Q: The target is a BadM/Rrf2 family transcriptional regulator from Frankia.

Target sequence: MHLTQSTDLALRALMLTATREDRLTVRDLSKALDVPLTHMAKIVQRLQRLDLVVTVRGRTGGVLLAPGATQVTVGHIVRALEGTDEFVSCDGPPCPLRCACRLRPLLRRAQENFLVTLDEVTLAELTDEPAGELLRSLAPPVR

Starting binder: SSEEAKRAYKRRKIRKAYREASAYYNRLLRKAREEGDEEAYQRALRVKRAQMALLDRKERRIQ

The predicted pose of the binder on its target:
């Protein structure tokens, strides 16, 4: 099981945003997570489509968690961001091991165990102290 | 603080989590219905039910 780089960064952006009552700009998140601004903007757009964040435009704009988003589980966030993609697809080009493939069922079981573990944890729980203090230190001071 | 105060605090946190998570999932359900996306609606409903059950279990563990 892989978290894509985008999913990992999206979770970290949510964690940073969750520790703040004020707005963080996309640029703030880009700097705190050390990723290009354009990449972070795409991540924020995906989070907005999932109703996990709200964006405000303009000079004083930024990113806030949507109402109730801190209580969504990490597992459900990961499922939403990863979609239905699998490591190996039996429906695409023929796999030479098709009916005898032991790898696909093993990877699927590992994937399910991974997601079930994350289903027990909310975004709010990821930001509990002491992680909350560290997360706040990674972003600029409250304006 | 007393053990009763600790249990009361935990219950308040769980009740808050229940209200906030419900609000989020209800927004997803409403959006799916407005868009006519039955699959998204059923997904959101399953997720909501699973998380409400988790919160119920956490609340029952408070002695």
């Amino acid at each position: 099981m892989h978290l894509t780089q985008s999913t990992d960064l999206a979770l970290r952006a949510l964690m940073l945003t969750a520790t703040r009552e004020d707005r963080l700009t996309v640029r703030d998140l880009s700097k705190a997570l050390d990723v290009p601004l354009t990449h972070m903007a795409k991540i924020v757009q995906r989070l907005q489509r999932l109703d996990l964040v709200v964006t405000v435009r303009g000079r004083t704009g930024g990113v806030l968690l949507a109402p109730g988003a801190t209580q969504v589980t990490v597992g459900h966030i990961v499922r939403a961001l990863e979609g239905t993609d699998e490591f190996v697809s039996c429906d695409g080009p023929p796999c030479p091991l098709r009916c005898a493939c032991r790898l696909r069922p093993l990877l699927r079981r590992a994937q399910e165990n991974f997601l079930v573990t994350l289903d027990e944890v909310t975004l709010a729980e990821l930001t509990d102290e002491p992680a909350g203090e560290l997360l706040r230190s990674l972003a600029p001071p409250v304006r | 603080s007393s053990e009763e105060a600790k249990r009361a605090y935990k219950r308040r946190k769980i009740r808050k989590a229940y209200r906030e998570a419900s609000a989020y999932y209800n927004r997803l359900l409403r959006k799916a219905r407005e868009e006519g996306d039955e699959e998204a609606y059923q997904r959101a409903l399953r997720v909501k039910r699973a998380q409400m059950a988790l919160l119920d279990r956490k609340e029952r563990r408070i002695q």

A: Every structure and outcome here is a computed prediction, with nothing measured.

Q: What does A17Q/Q51W do to the binder?

A: Ala17 rests against target Gln71, while Gln51 hydrogen-bonds to that residue's backbone and touches target Thr73. The pair is predicted to be deleterious. No reliable bound arrangement emerges, perhaps because the larger side chains crowd this patch. The starting binder remains the template, the design on which substitutions are made.

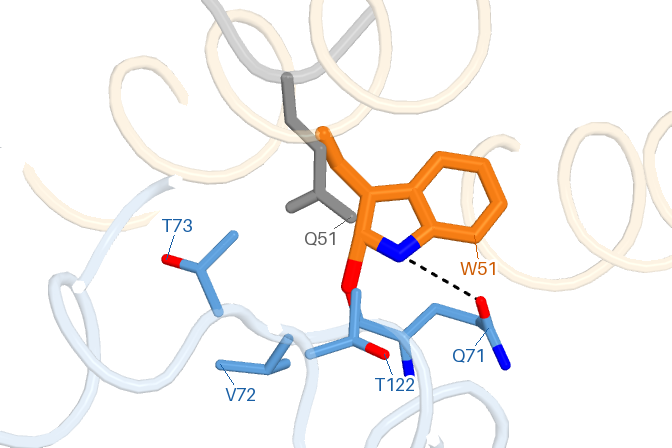
Q51W is shown near target Gln71 and Thr73, with the old side chain gray, the new one orange and target residues blue. The close-ups each come from a single predicted structure, whose polar contacts are dashed; a bond that most other predictions lack is treated as absent in the text.

Q: What about A23T/R27Y, in the first helix?

A: Ala23 has no steady contact, and Arg27 hydrogen-bonds to the backbone of target Asp51 and Pro67. This variant is predicted to be strongly beneficial and becomes the template. Thr23 meets target Pro67, Tyr27 lies against target Asp51, and binder Glu20 gains hydrogen bonds to target Thr70 and Gln71. The helix may sit better, though neither substitution can be credited alone.

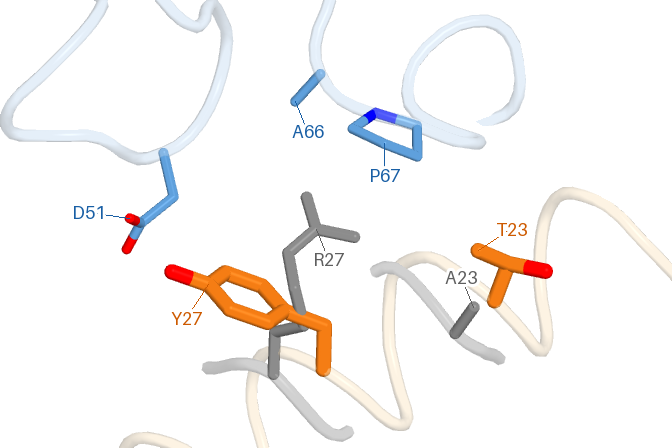
A23T and R27Y appear beside target Asp51, Ala66 and Pro67.

Q: And K31S/K58H?

A: Lys31 and Lys58 form salt bridges with target Asp51 and Glu125, respectively. Replacing both is predicted to be strongly deleterious. The binder cannot be placed with confidence, plausibly because it loses two positive charges facing acidic residues.

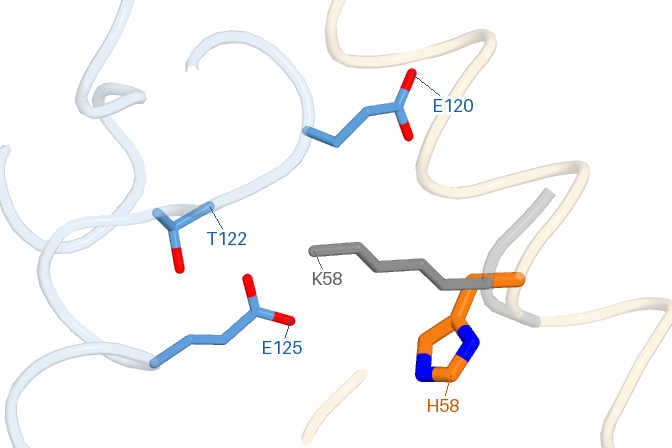
K58H, overlaid on the template's pose, is shown near target Glu120 and Glu125.

Q: How does A21H/L54T fare?

A: Ala21 touches target Gln71, and Leu54, in the second helix, leans on target Glu120. The predicted effect is strongly deleterious. His21 only grazes Gln71, Thr54 still reaches Glu120, and binder Gln51 loses its hydrogen bond. Histidine may fit poorly here, but its effect is not isolated.

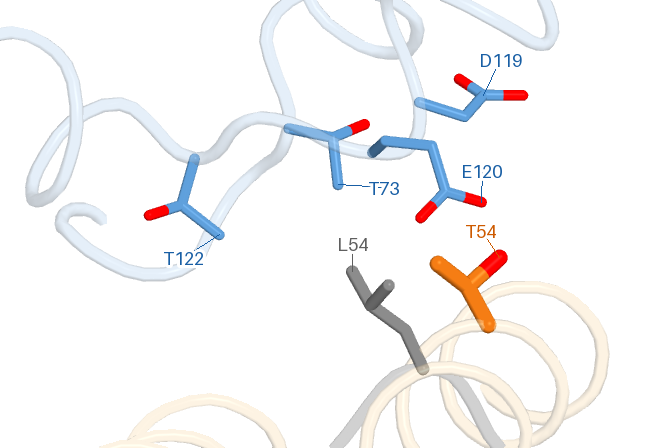
L54T is drawn with target Thr73, Asp119 and Glu120.

Q: What happens with Y24F/R46S?

A: Tyr24 hydrogen-bonds to the backbone of target Asp51 and nestles among target Ala66, Gly68, Ala69 and Val72. Arg46 has no lasting contact. The variant is predicted to be strongly deleterious. Phe24 keeps most of the packing but lacks the hydroxyl for that bond, and Ser46 makes no steady contact. The lost bond may matter in this template.

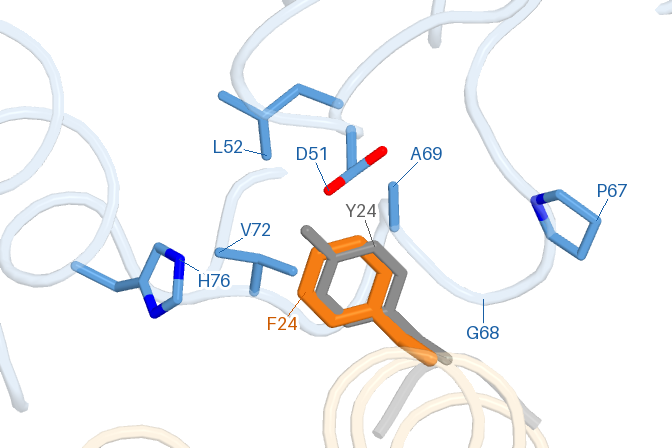
Y24F sits among target Asp51, Leu52, Gly68 and Val72.

Q: And A21V/L54A?

A: Ala21 contacts target Gln71, and Leu54 contacts target Glu120. This combination is predicted to be neutral, so the template stays. Val21 keeps its contact and binder Tyr25 engages target His76, but Ala54 no longer reaches Glu120, and binder Arg57 loses its salt bridge there. Gains and losses may cancel.

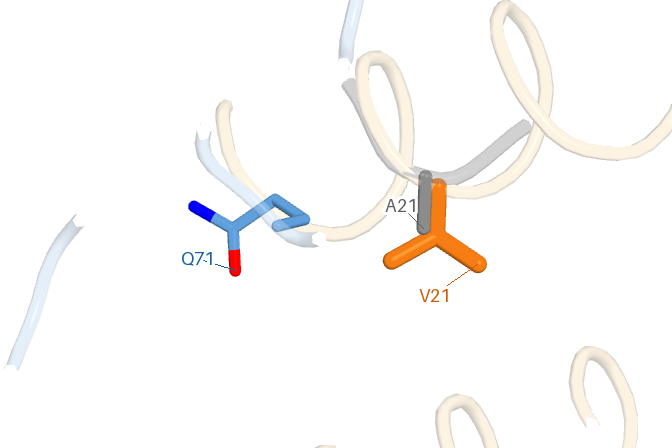
A21V is shown next to target Gln71.

Q: What comes of Y27R/L54I?

A: Tyr27 lies against target Asp51, and Leu54 against target Glu120. Together the substitutions are predicted to be strongly deleterious. Arg27 regains its bonds to the target backbone, and Ile54 touches target Asp119 and Glu120. However, binder Glu20 loses its bond to target Gln71, and binder Tyr24 switches its bond from target Asp51 to Leu50. In this setting, arginine may draw the helix back toward its starting position.

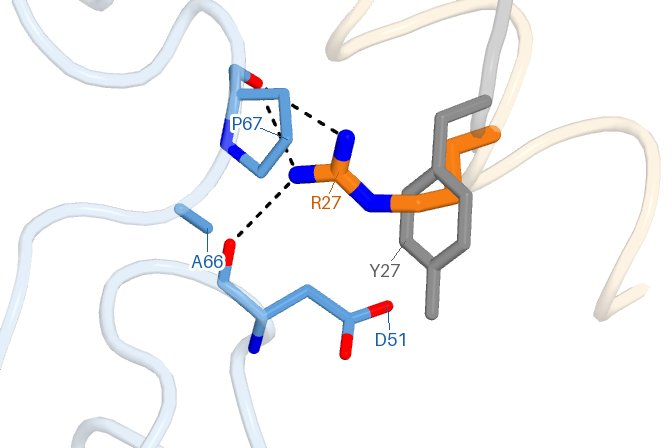
Y27R appears with target Asp51, Ala66 and Pro67.

Q: What about E20H/R57H?

A: Glu20 hydrogen-bonds to target Thr70 and Gln71, and Arg57 pairs with target Glu120. The change is predicted to be strongly deleterious, leaving no dependable model of the complex. Histidine, mostly uncharged, probably reproduces these polar interactions poorly.

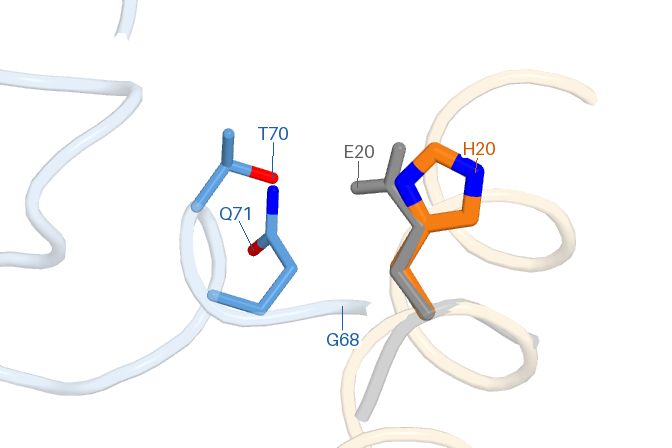
E20H is drawn beside target Gly68, Thr70 and Gln71.

Q: And E20L/Q51Y?

A: Glu20 and Gln51 both hydrogen-bond to target Gln71, and Glu20 also to target Thr70. The prediction is strongly deleterious, and the binder's placement becomes uncertain. Leucine's side chain cannot hydrogen-bond, and tyrosine may be too bulky, so either could be responsible.

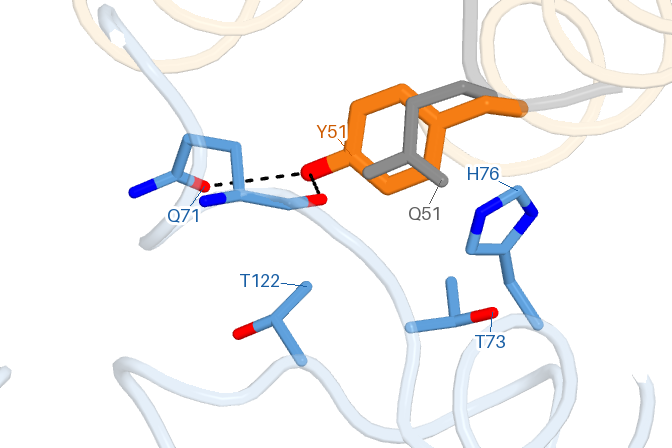
Q51Y is shown near target Gln71, Thr73 and His76.

Q: What does Q51S/R60A do?

A: Both are in the second helix, where Gln51 bonds to the backbone of target Gln71 and Arg60 has no steady target partner. The pair is predicted to be beneficial and is carried forward. Ser51 merely brushes Gln71, and Ala60 stays out of regular contact. The contacts do not explain the gain, though they suggest that Gln51's bond is dispensable.

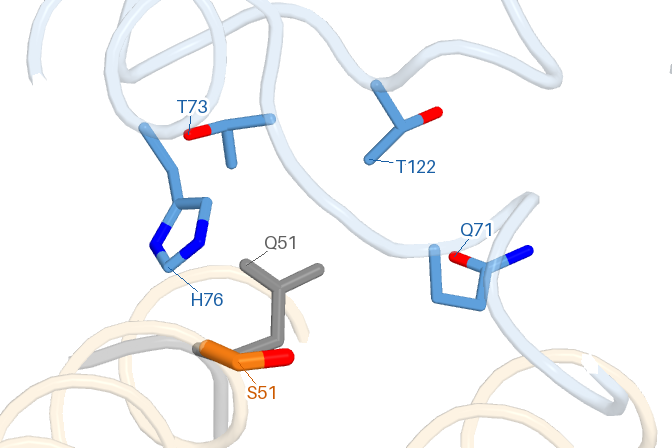
Q51S appears near target Gln71, Thr73 and His76.

Q: How about K31Y/R57T?

A: Lys31 makes a salt bridge with target Asp51, and Arg57 makes one with target Glu120. This variant is predicted to be strongly deleterious. No convincing complex forms in the model, which again suggests that the acidic patches need positive partners.

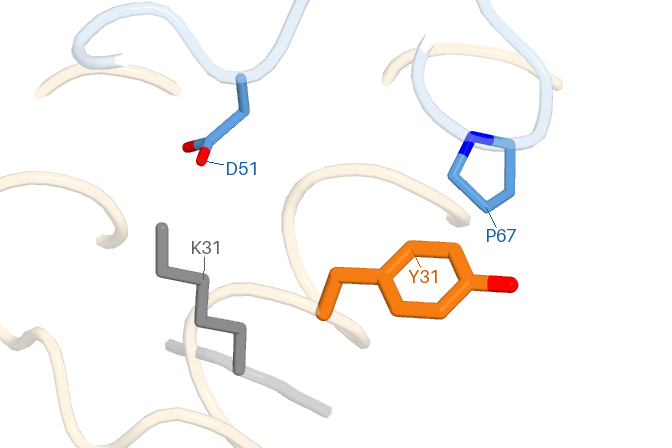
K31Y is drawn with target Asp51 and Pro67.

Q: And A21V/Y24F?

A: Ala21 touches target Gln71, while Tyr24 bonds to the backbone of target Asp51. A strongly deleterious effect is predicted. Val21 retains its contact, but Phe24 loses Asp51 and meets target Leu52. Since A21V also appears in a neutral variant, the missing hydroxyl is the likelier cause here.

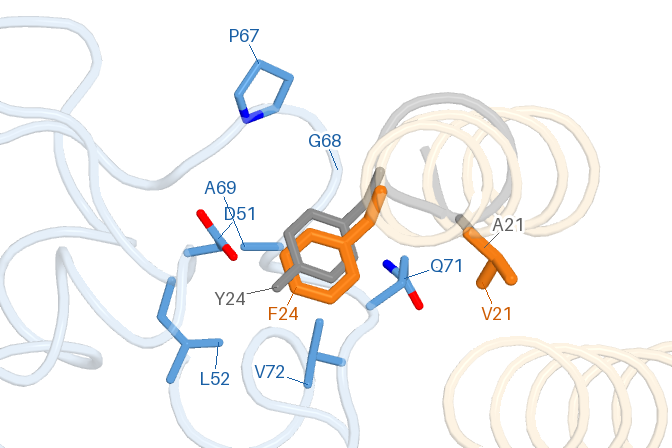
A21V and Y24F are shown with target Asp51, Leu52, Gln71 and Val72.

Q: What of Y24F/Y27F?

A: Tyr24 bonds to target Asp51, which Tyr27 only skims in this template. Removing both hydroxyls is predicted to be strongly deleterious. The binder has no well-defined position, so the rings alone seem insufficient to seat it.

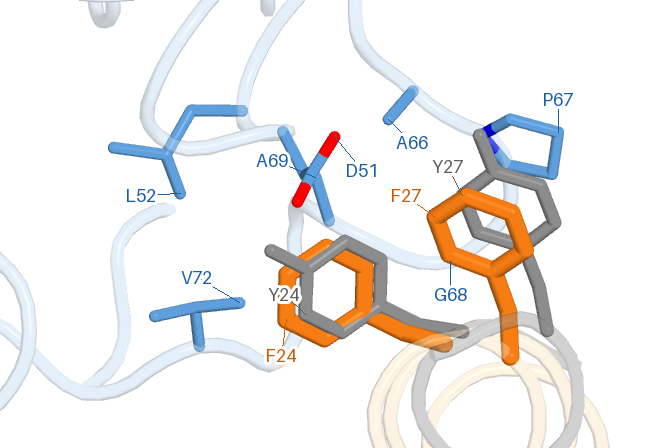
Y24F and Y27F appear around target Asp51, Pro67 and Gly68.

Q: What happens with A21V/V47Y?

A: Ala21 rests on target Gln71, and Val47, in the second helix, on target His76. The variant is predicted to be beneficial and becomes the template. Val21 keeps its contact, Tyr47 spans target His76 and Arg79, and binder Tyr25 hydrogen-bonds to His76. The aromatic ring may help by covering more of this target helix, although the two substitutions are not separated.

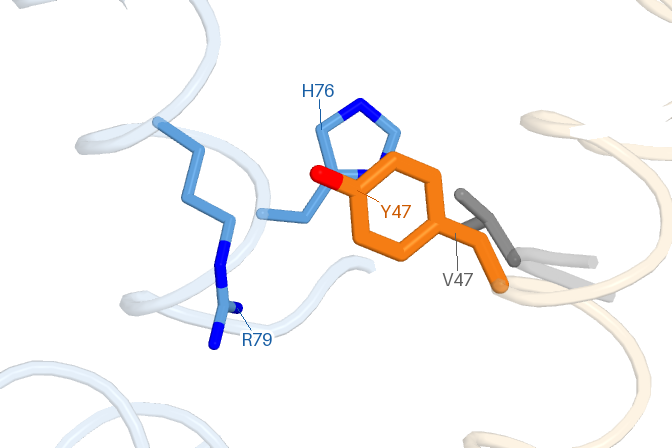
V47Y is shown against target His76 and Arg79.

Q: And Y24F/K31Y?

A: Tyr24 and Lys31 both hold target Asp51, through a backbone hydrogen bond and a salt bridge. The outcome is predicted to be strongly deleterious. The binder shifts, Phe24 reaches target Leu52 and His76, Tyr31 finds no stable partner, and binder Glu20 loses its bond to target Gln71. Releasing both holds probably lets the helix slide.

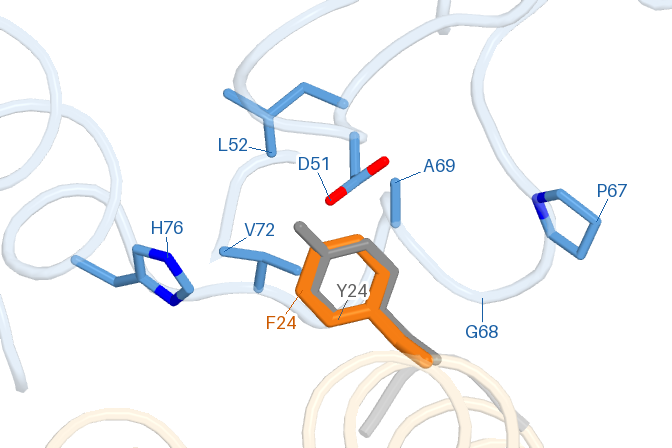
Y24F is drawn among target Asp51, Leu52, Val72 and His76.

Q: How does Y24F/Y27R fare?

A: Tyr24 bonds to target Asp51, and Tyr27 lies against it. This pair is predicted to be neutral, leaving the template unchanged. Phe24 stays in contact with Asp51, while Arg27 bonds to the backbone of target Pro67. That bond may compensate for the missing hydroxyl, so the cost of either substitution appears to depend on its surroundings.

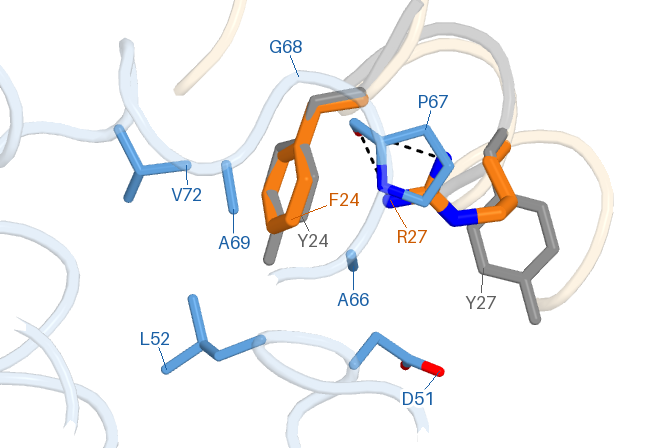
Y24F and Y27R appear beside target Asp51, Leu52 and Pro67.

Q: What about Y27S/K58I?

A: Tyr27 touches target Asp51, and Lys58 pairs with target Glu125. The substitutions are predicted to be strongly deleterious, with no trustworthy bound structure. Losing ring packing on one helix and a charge pair on the other is a plausible cause.

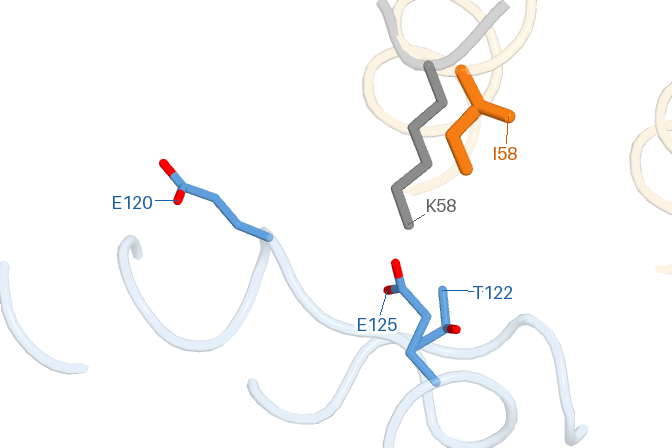
K58I is shown near target Glu120, Thr122 and Glu125.

Q: And E20K/L54I?

A: Glu20 hydrogen-bonds to target Thr70 and Gln71, and Leu54 contacts target Glu120. This variant is predicted to be strongly deleterious. Lys20 still touches target Gly68 and Gln71 but makes neither bond, while Ile54 keeps its contact. The site probably prefers a hydrogen-bond acceptor at binder position 20, though isoleucine may share the blame.

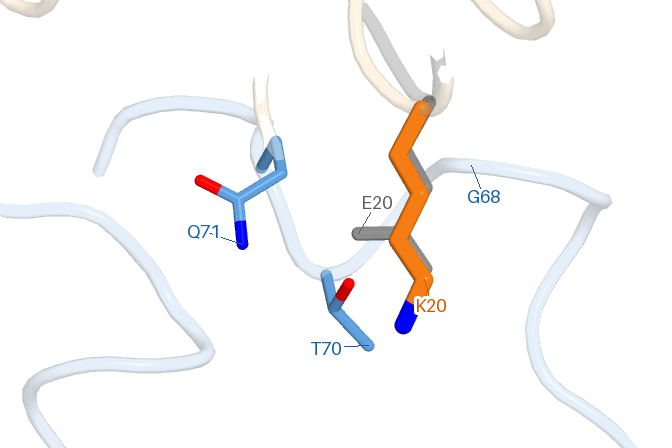
E20K is drawn with target Gly68, Thr70 and Gln71.

Q: Which design is best overall?

A: It carries A21V/A23T/R27Y/V47Y/Q51S/R60A. It is predicted to be far better than the starting binder, and its interface is modelled with confidence.

Final sequence: SSEEAKRAYKRRKIRKAYREVSTYYNYLLRKAREEGDEEAYQRALRYKRASMALLDRKEARIQ

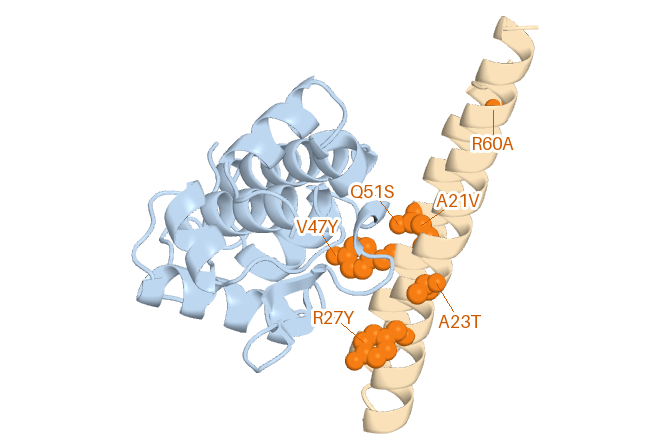
The whole final complex shows the target in pale blue and the binder in pale orange, with side chains that differ from the start as orange spheres.

Q: What does this target want from a binder?

A: The predictions favor a first helix that combines close packing with specific hydrogen bonds. Binder Glu20 offers acceptors to target Thr70 and Gln71. Binder Tyr24 sets its ring against target Gly68, Ala69 and Val72 while bonding to the backbone of target Asp51. Around them, compact Val21 and Thr23 meet target Gln71 and Pro67, Tyr25 engages target His76, and Tyr27 covers target Asp51.

On the second helix, they favor aromatic Tyr47 against target His76 and Arg79, a small residue at position 51, and Leu54 against target Glu120. They also favor positive Lys31 and Lys58 opposite target Asp51 and Glu125, and keeping binder Arg57. Because the substitutions come in pairs, these individual preferences are inferences.

The predictions argue against removing those charges, replacing Glu20, or putting a large aromatic residue at binder position 51. Phenylalanine at binder position 24 is also best avoided, as it is tolerated only in the variant that pairs it with Arg27.